Interviewer: The target is a fascin domain-containing protein from Photorhabdus, and the binder is a nanobody. Both are numbered sequentially along the chain shown.

Target sequence: MALSEHTIALMADNGLYLSRFSQGKINYIQAGRYTLGTSSRYVMTLFDAYTIALRADNGLYLSRVARPGGNYIEAATLEVDASSTFTVEDVDDNVIALKADNGKYLTRLSIKGINYIKPDKTNMDGFCHFRLITLLE

Starting nanobody: QVQLQESGGGLVQAGGSLRLSCVASGRPFSSFNFVWFRQAPGKERKFVAAILGSSPFYAESVKGRFTISRDNAKNTVHLQMNSLKPEDTAVYYCHSASGREREEYWGKGTQVTVSS

Structure prediction before any mutation:
Amino acid sequence: MALSEHTIALMADNGLYLSRFSQGKINYIQAGRYTLGTSSRYVMTLFDAYTIALRADNGLYLSRVARPGGNYIEAATLEVDASSTFTVEDVDDNVIALKADNGKYLTRLSIKGINYIKPDKTNMDGFCHFRLITLLE
Amino acid sequence: QVQLQESGGGLVQAGGSLRLSCVASGRPFSSFNFVWFRQAPGKERKFVAAILGSSPFYAESVKGRFTISRDNAKNTVHLQMNSLKPEDTAVYYCHSASGREREEYWGKGTQVTVSS
């Protein structure tokens, strides 16, 4: 039961936008673009004061997905479910952290030079900080 | 004892302005998000505006007319309502919640009446 929808972008601690990157059929979310393009825009659904979902430019929701190398955040689900809802915690002016359904914070993690977003941090730190930018629709 | 208290409601002519305040007391609320809802008689409670940390969000029906803001030093959230219309008539409720603290609170509401 949605309260509202808004178009946003999220910027990670490295100054790059969270963006959808396709690798075959997998749509990873990576802190990897310097400029705001369509793959860096999300429709945020607000369900209550701290619960959101994020729909990427491919029409799929950002979700926790288990892979052999651990959990990733991917644009992967057509409908909102527990894996695609996040708890918003305030960090600083226009800076938030997001907690996934596994109780862990979304964090930037560099693997072989690629800055993935993964739901892997139990204790919040600077790699979990995202600047929330409200965009015109 | 944690409390949210709304104020600033009243009777105003269409086209006028009101400024609602929601004062939170009983604990610090800096980590909390705030939402304004409104409820007209016989209707369901509707979202008006939210402030997630310092980031404001608005229902489409109020964009450009209403502004939500917060003053953490005073544990207060404001809703500046401009260009008021009769359809804005409702009881306005302040809601505050934190996913970190896993707590939520509701105020008792303040009446806003907009006459034509």
């Amino acid at each position: 039961m949605a309260l509202s929808e808004h178009t946003i972008a999220l910027m990670a601690d490295n100054g790059l936008y969270l963006s959808r990157f396709s690798q075959g059929k997998i749509n990873y979310i990576q802190a990897g673009r310097y400029t705001l393009g369509t793959s860096s825009r999300y429709v945020m659904t607000l369900f209550d004061a701290y619960t959101i979902a994020l729909r990427a430019d491919n029409g799929l929701y950002l979700s926790r997905v288990a892979r052999p190398g651990g959990n990733y955040i991917e644009a992967a689900t057509l409908e909102v479910d527990a894996s695609s809802t996040f708890t918003v915690e305030d960090v600083d002016d226009n800076v938030i952290a997001l907690k996934a359904d596994n109780g862990k914070y979304l964090t930037r993690l560099s693997i072989k030079g690629i800055n993935y977003i993964k739901p892997d941090k139990t204790n919040m730190d600077g790699f979990c900080h995202f600047r929330l930018i409200t965009l015109l629709e | 004892q944690v409390q949210l208290q709304e104020s600033g409601g009243g009777l105003v002519q269409a086209g006028g302005s009101l400024r609602l305040s929601c004062v939170a007391s009983g604990r610090p609320f800096s980590s909390f998000n705030f939402v304004w809802f409104r409820q007209a008689p016989g209707k369901e409670r509707k979202f008006v505006a939210a402030i997630l940390g310092s980031s404001p969000f608005y229902a489409e029906s109020v964009k450009g007319r209403f502004t939500i803001s917060r003053d953490n030093a005073k544990n207060t959230v404001h809703l500046q309502m401009n260009s008021l219309k009769p359809e804005d008539t409702a009881v306005y409720y302040c809601h505050s919640a934190s996913g970190r603290e896993r707590e939520e609170y509701w105020g008792k509401g303040t009446q806003v009446t907009v006459s034509s």

Designer: Every structure here, and every gain, loss or tie in binding, is a computed estimate, not a laboratory measurement.

Interviewer: The first step makes three mutations in CDR2: L52I, S54G and S55T. Is the trio an upgrade over the parent for binding?

Designer: Yes, it's a predicted upgrade, and a plain one, so all three carry forward. Leu52 packs on the target's Leu46; Ile52 reaches both Leu46 and Val88. Ser54 gives up its hydrogen bonds to Asn94, and Gly54 hardly meets that residue. Thr55 keeps Ser55's hydrogen bond to Asn94 and adds packing on Leu132. Nearby, the binder's Gly53 gains a backbone-to-backbone hydrogen bond with Asn94. The extra nonpolar contact probably helps, but the step can't say which mutation matters most.

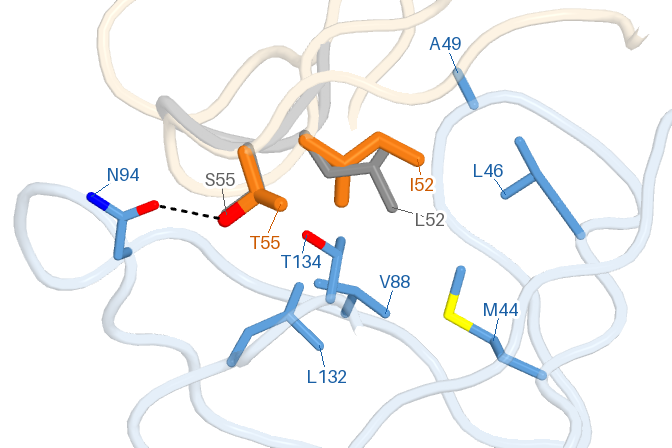
Close-up of L52I and S55T, with the old side chains gray, the new ones orange and target residues including Leu46, Val88, Asn94 and Leu132 blue. Dashes in these pictures mark polar contacts in a single prediction; some don't hold up in repeat predictions, and the text doesn't count them.

Interviewer: Next, G54H and T55H in CDR2 come together with S98I in CDR3. Does this set improve binding, or is it a liability?

Designer: It's a liability, and a large one by prediction; the parent stays. His54 now packs on Asp93, and His55 still hydrogen-bonds to Asn94 while touching Leu132. Ile98, like Ser98, only grazes Tyr50. But the whole modelled pose shifts: Gly53 loses its backbone hydrogen bonds to Asp90 and Asn94, and Phe57 loses its packing on Leu132. Two bulkier rings in a tight loop may force that shift, though the blame can't be divided among the three.

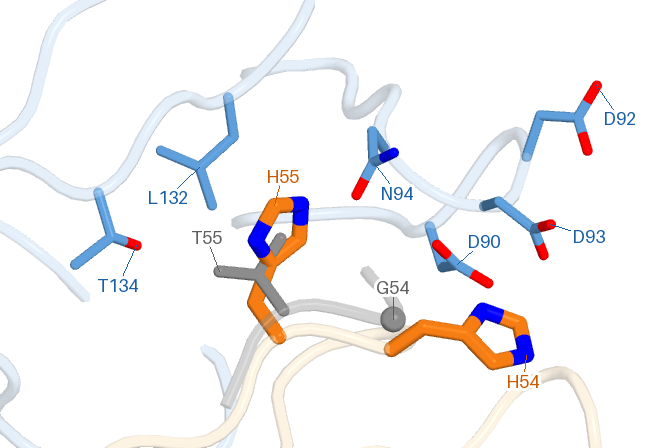
Close-up of G54H and T55H, with target residues including Asp90, Asp93, Asn94 and Leu132.

Interviewer: T55S, alone. Tell me if it compromises binding.

Designer: No, predicted binding is intact, about level with the parent, which stays as it is. Ser55 does what Thr55 does: it hydrogen-bonds to Asn94 and packs on Leu132. Ile52 also picks up contact with Ala49. The likely reason for the tie is that both side chains are small and carry a hydroxyl.

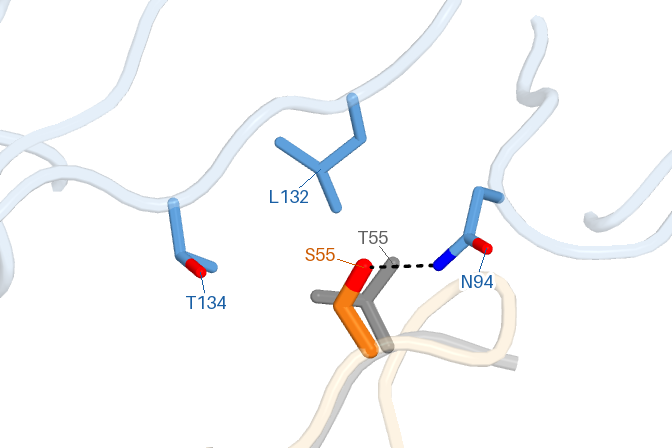
Close-up of T55S, with target residues Asn94, Leu132 and Thr134.

Interviewer: One residue along is P56R. What verdict would you give it for binding the target?

Designer: Unfavourable; predicted binding goes down, though not drastically, and Pro56 stays. Proline skims Thr134 at the edge of the interface, and arginine does no more. The contacts don't explain the drop.

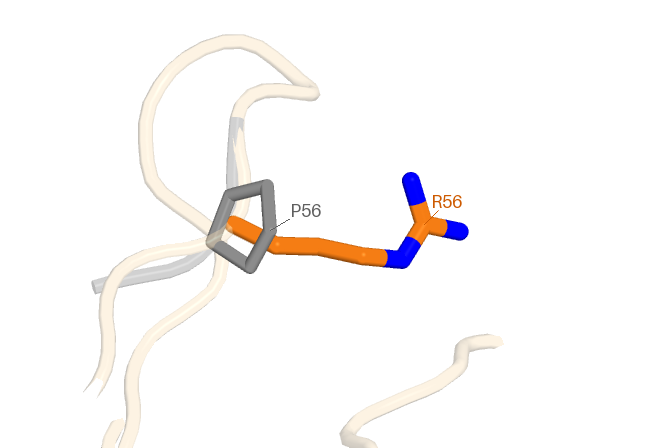
Close-up of P56R, where no target residue is close enough to be drawn.

Interviewer: Moving to CDR1, any binding benefit from N33L?

Designer: None. It's a liability, with a large predicted loss, so the parent keeps Asn33. The asparagine side chain hydrogen-bonds to the backbone of the target's Ala49 and packs on that residue. Leu33 touches more of the target, namely Ala49, Tyr50, Val88 and Asp90, yet ranks far lower. The probable cost is the hydrogen bond, which a leucine side chain cannot make.

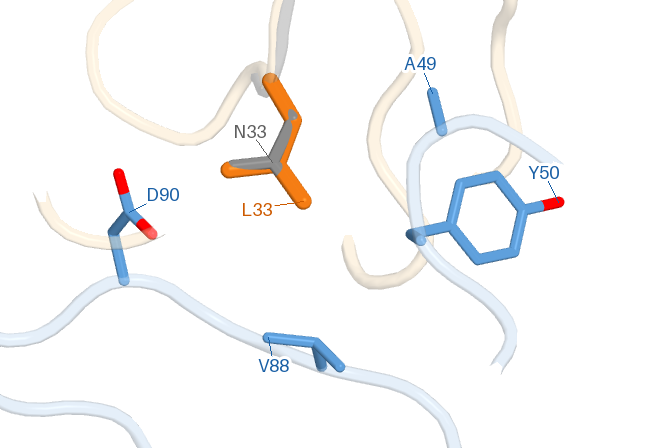
Close-up of N33L, with target residues Ala49, Tyr50, Val88 and Asp90.

Interviewer: In CDR3, S98R. Is it an upgrade over the parent?

Designer: No, it's a predicted downgrade, and a steep one; Ser98 remains. Neither side chain has more than a glancing contact with Tyr50. The one listed loss is elsewhere, where Gly53 drops its backbone hydrogen bond to Asp90. That seems too little to account for so large a fall, so the cause stays open.

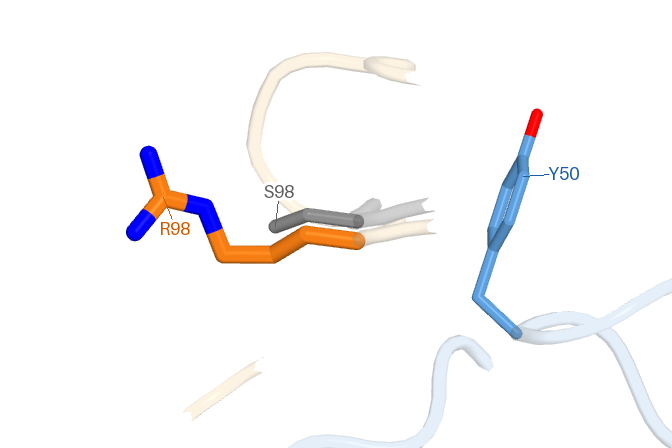
Close-up of S98R, with target residue Tyr50.

Interviewer: Now three at once: G54M and F57Y in CDR2, and G99I in CDR3. Does the combination improve binding, or is it a liability?

Designer: It's a liability, far below the parent by prediction, and nothing carries over. In the parent, Phe57 is packed against His6, Met44, Leu132 and Thr134, while Gly54 and Gly99 make only light contact, near Asn94 and near Tyr50 and Thr87. The model can't settle on a trustworthy placement for the variant, so there are no new contacts to read. Two glycines gain bulk and a buried ring gains a hydroxyl; any of these might hurt, and the step doesn't separate them.

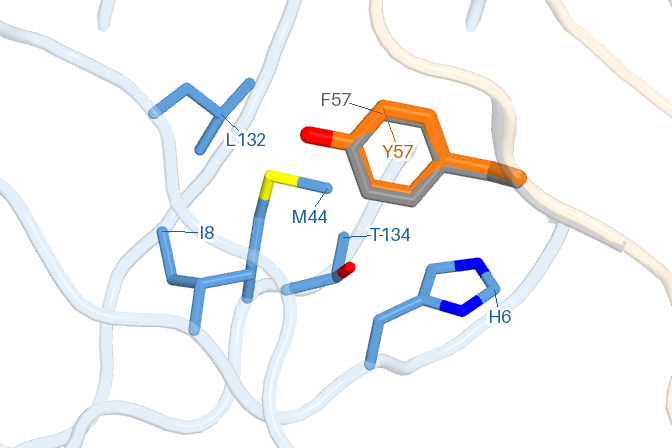
Close-up of F57Y, the variant laid onto the earlier design's pose, with target residues including His6, Met44, Leu132 and Thr134.

Interviewer: Back to position 55, with T55N. Tell me if it compromises binding.

Designer: Yes, predicted binding is compromised, by a plain margin, and Thr55 stays. On contacts alone you might expect otherwise: Asn55 keeps the hydrogen bond to Asn94 and the packing on Leu132, then adds hydrogen bonds to Thr134 and to the backbone of Leu132. The contacts don't explain the loss. Counting hydrogen bonds is clearly not enough here.

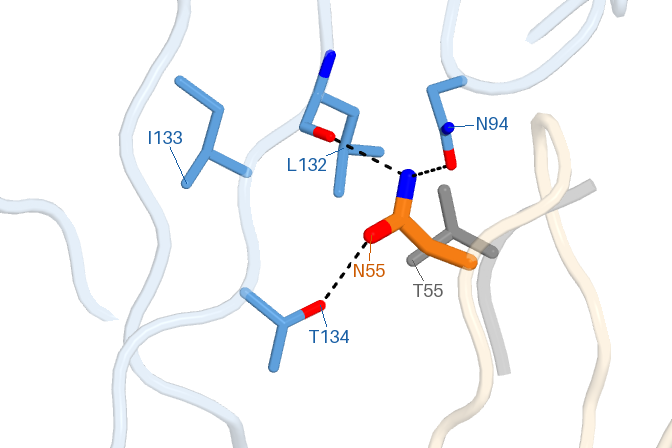
Close-up of T55N, with target residues Asn94, Leu132, Ile133 and Thr134.

Interviewer: Three neighbours change together in CDR2: G53Y, T55L and P56Q. What verdict do they get?

Designer: Unfavourable; predicted binding goes down sharply, and the parent stands. Gly53 offers backbone hydrogen bonds to Asp90 and Asn94, Thr55 hydrogen-bonds to Asn94, and Pro56 sits at the margin. The variant gets no reliable modelled pose. Leucine can't replace threonine's side-chain hydrogen bond, which may be part of it, but three mutations share the result.

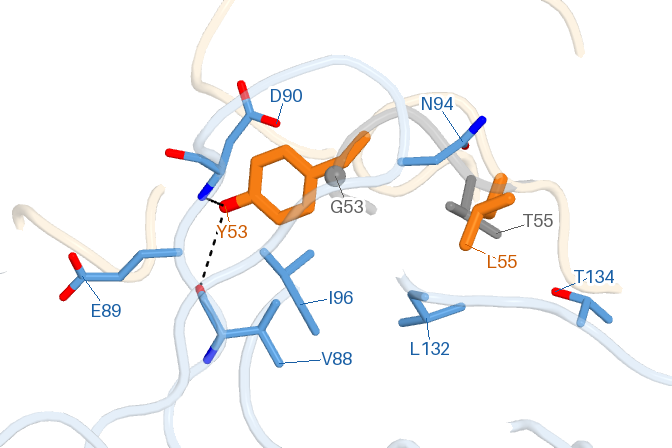
Close-up of G53Y and T55L, with target residues including Asp90, Asn94 and Leu132.

Interviewer: Any binding benefit from I52K?

Designer: None. It's a liability, with a large predicted loss, and Ile52 is retained. Isoleucine rests on Leu46 and Val88, both nonpolar. With lysine there, the prediction no longer yields a dependable complex. A charged side chain is probably a poor match for that greasy spot.

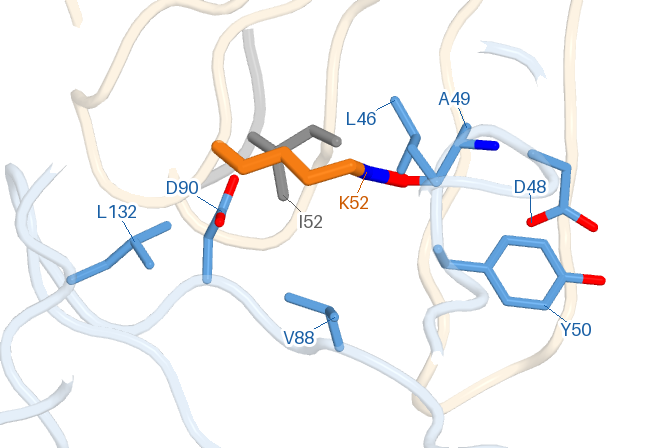
Close-up of I52K, with target residues including Leu46, Ala49, Val88 and Asp90.

Interviewer: And R100Y, in CDR3? Is it an upgrade over the parent?

Designer: No, it's a severe downgrade by prediction, so Arg100 stays. Both side chains pack on the target's Glu89, so the contact itself survives. What goes is the positive charge beside an acidic residue, and that is the likely reason.

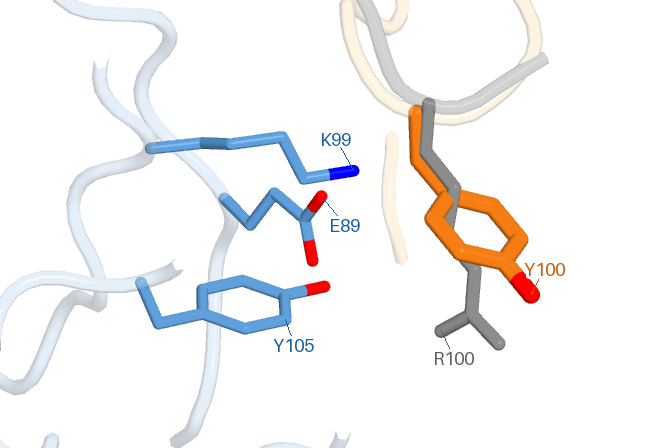
Close-up of R100Y, with target residues Glu89, Lys99 and Tyr105.

Interviewer: G53Q changes only the CDR2 glycine. Does it improve binding, or is it a liability?

Designer: It improves predicted binding, by a large margin, and Gln53 joins the parent. There is a price: Gly53's backbone hydrogen bonds to Asp90 and Asn94 disappear, and Ile52 no longer packs on Leu46. In return, Gln53 packs on Asp90, as does Ser31 from CDR1. Gly54 forms a backbone-to-backbone hydrogen bond with Asp93, and Arg100 forms a salt bridge with Asp90. Together, these new polar and charged contacts along the acidic stretch plausibly outweigh what is lost.

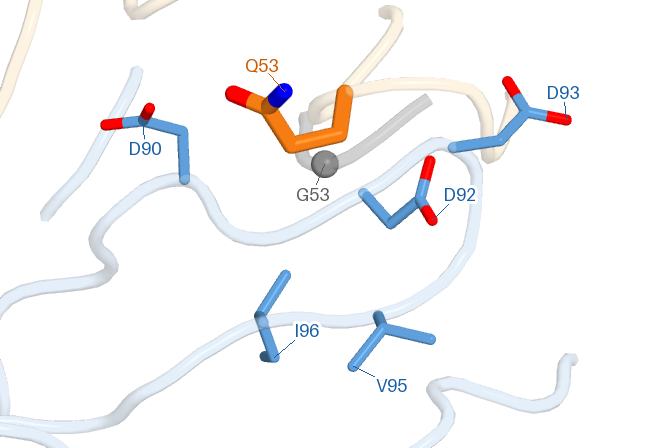
Close-up of G53Q, with target residues including Asp90, Asp92, Asp93 and Ile96.

Interviewer: With Gln53 in the parent, F57V comes next. Tell me if it compromises binding.

Designer: Yes, binding is badly compromised in the prediction, and Phe57 stays. The phenylalanine ring packs against His6, Met44, Leu132 and Thr134. For Val57 the model offers no placement worth trusting. Valine is nonpolar too, but smaller and without a ring, so it probably fills that pocket poorly.

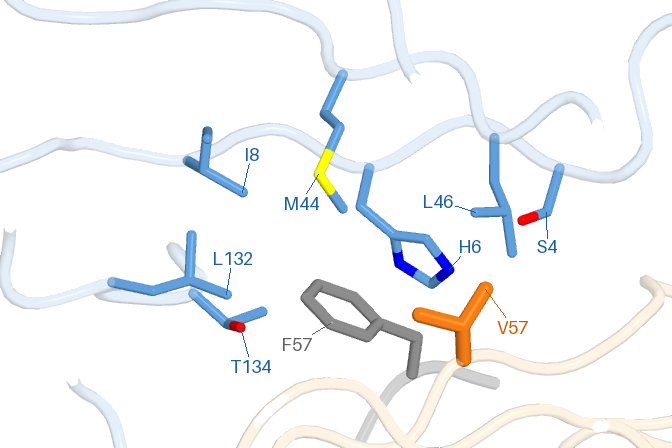
Close-up of F57V, with target residues including His6, Met44, Leu132 and Thr134.

Interviewer: Three tyrosines together: Q53Y, G54Y and S98Y. What's the verdict?

Designer: Unfavourable; predicted binding falls a long way, and the parent is unchanged. Gln53 packs on Asp90, Gly54 uses its backbone to hydrogen-bond with Asp93 and Asn94, and Ser98 just brushes Tyr50. With all three replaced, no credible interface emerges. Crowding from three large rings is a reasonable guess, but this step can't assign the damage.

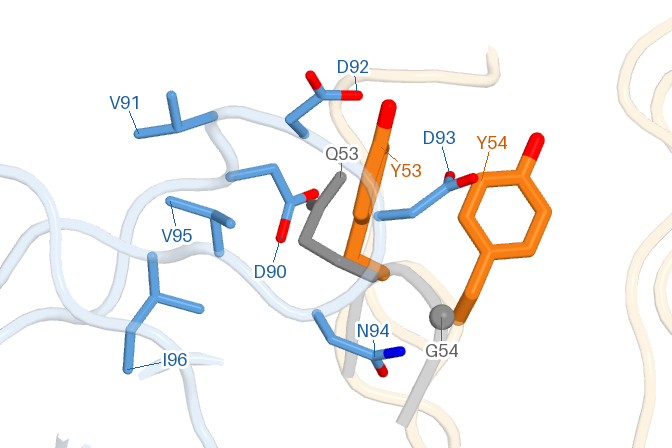
Close-up of Q53Y and G54Y, with target residues including Asp90, Asp93, Asn94 and Ile96.

Interviewer: Any binding benefit from F57Y, G99A and R100S as a set?

Designer: None. It's a liability, again with a large predicted loss, and none of it is kept. The set touches Phe57 in its mostly nonpolar pocket, Gly99 with its light contacts around Tyr50 and Glu89, and Arg100, which packs on Glu89 and forms the salt bridge with Asp90. The variant's pose is too uncertain to interpret. Serine has no charge to keep that salt bridge, a likely contributor, though not one this step isolates.

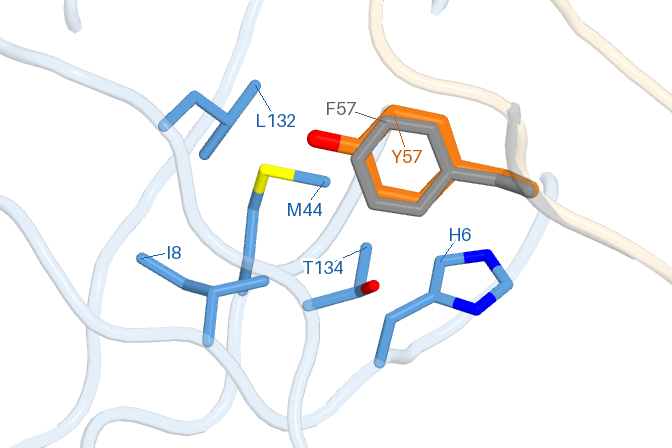
Close-up of F57Y, the variant laid onto the earlier design's pose, with target residues including His6, Met44, Leu132 and Thr134.

Interviewer: Q53Y on its own, then. Is it an upgrade over the parent?

Designer: No, it's a predicted downgrade, plain rather than drastic, and Gln53 stays. Tyr53 spreads over Val88, Glu89, Asp90 and Ile96 and gains a backbone-to-backbone hydrogen bond with Asn94; Phe47 also regains Leu46. Against that, Ser31 loses its packing on Asp90 and Gly54 its backbone hydrogen bond with Asp93. Those losses may be what costs it, despite the broader contact.

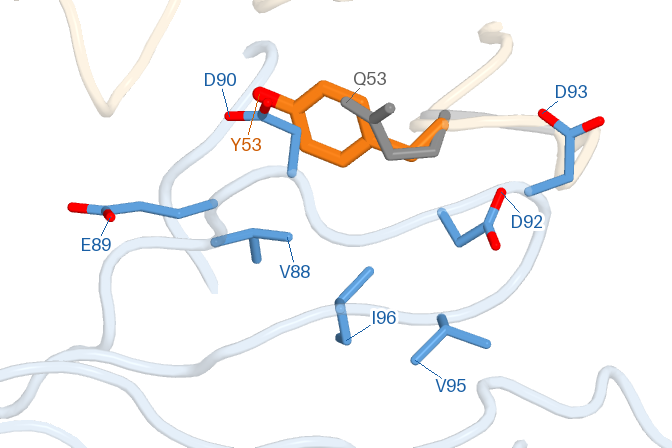
Close-up of Q53Y, with target residues including Val88, Glu89, Asp90 and Ile96.

Interviewer: In CDR1, S31F. Does it improve binding, or is it a liability?

Designer: It's a liability, far worse than the parent by prediction, and Ser31 stays. Phe31 still packs on Asp90. Ile52 returns to Leu46, and Gln53 gains a backbone-to-backbone hydrogen bond with Asn94, but Gly54 loses its own with Asp93. A large nonpolar ring is probably a poor partner for a charged aspartate.

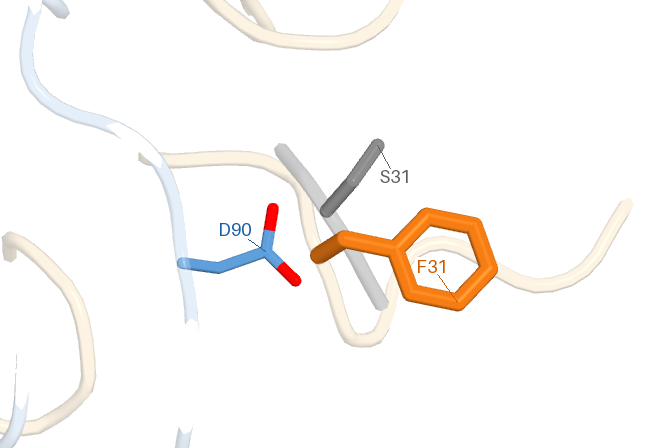
Close-up of S31F, with target residue Asp90.

Interviewer: So which design ends up on top?

Designer: The parent that stands now, predicted to bind far better than the starting nanobody. It carries L52I, G53Q, S54G and S55T, all in CDR2.

Best design: QVQLQESGGGLVQAGGSLRLSCVASGRPFSSFNFVWFRQAPGKERKFVAAIIQGTPFYAESVKGRFTISRDNAKNTVHLQMNSLKPEDTAVYYCHSASGREREEYWGKGTQVTVSS

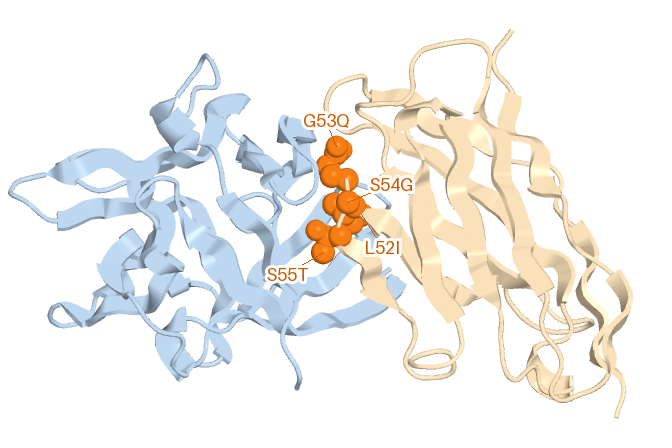
The whole final complex, with the target pale blue, the binder pale orange and the side chains that differ from the start shown as orange spheres.

Interviewer: What does this target want from a binder?

Designer: The predictions favor matching each patch with its own chemistry. Against His6, Met44, Leu132 and Thr134, they favor phenylalanine at 57; valine fails alone, while tyrosine fails only in company, so its own effect is unknown. Position 52 favors a nonpolar side chain near Leu46 and Val88, and lysine is to be avoided.

Along Glu89 and Asp90, they favor arginine at 100, glutamine at 53 and a small serine at 31. Tyrosine loses out at both 100 and 53, and phenylalanine at 31. Asparagine at 33 earns its place through the hydrogen bond to Ala49's backbone, which leucine gives up.

At 55, threonine or serine serves equally well by prediction, and asparagine does worse despite its extra hydrogen bonds. Keep proline at 56 and serine at 98 rather than arginine, although the contacts don't say why. Glycine at 54 and 99 is the cautious choice: every larger replacement appears in a failed combination, so the evidence is suggestive, not isolated. Above all, more contact isn't automatically better: leucine at 33 and tyrosine at 53 both touch more of the target and are still predicted to bind less well.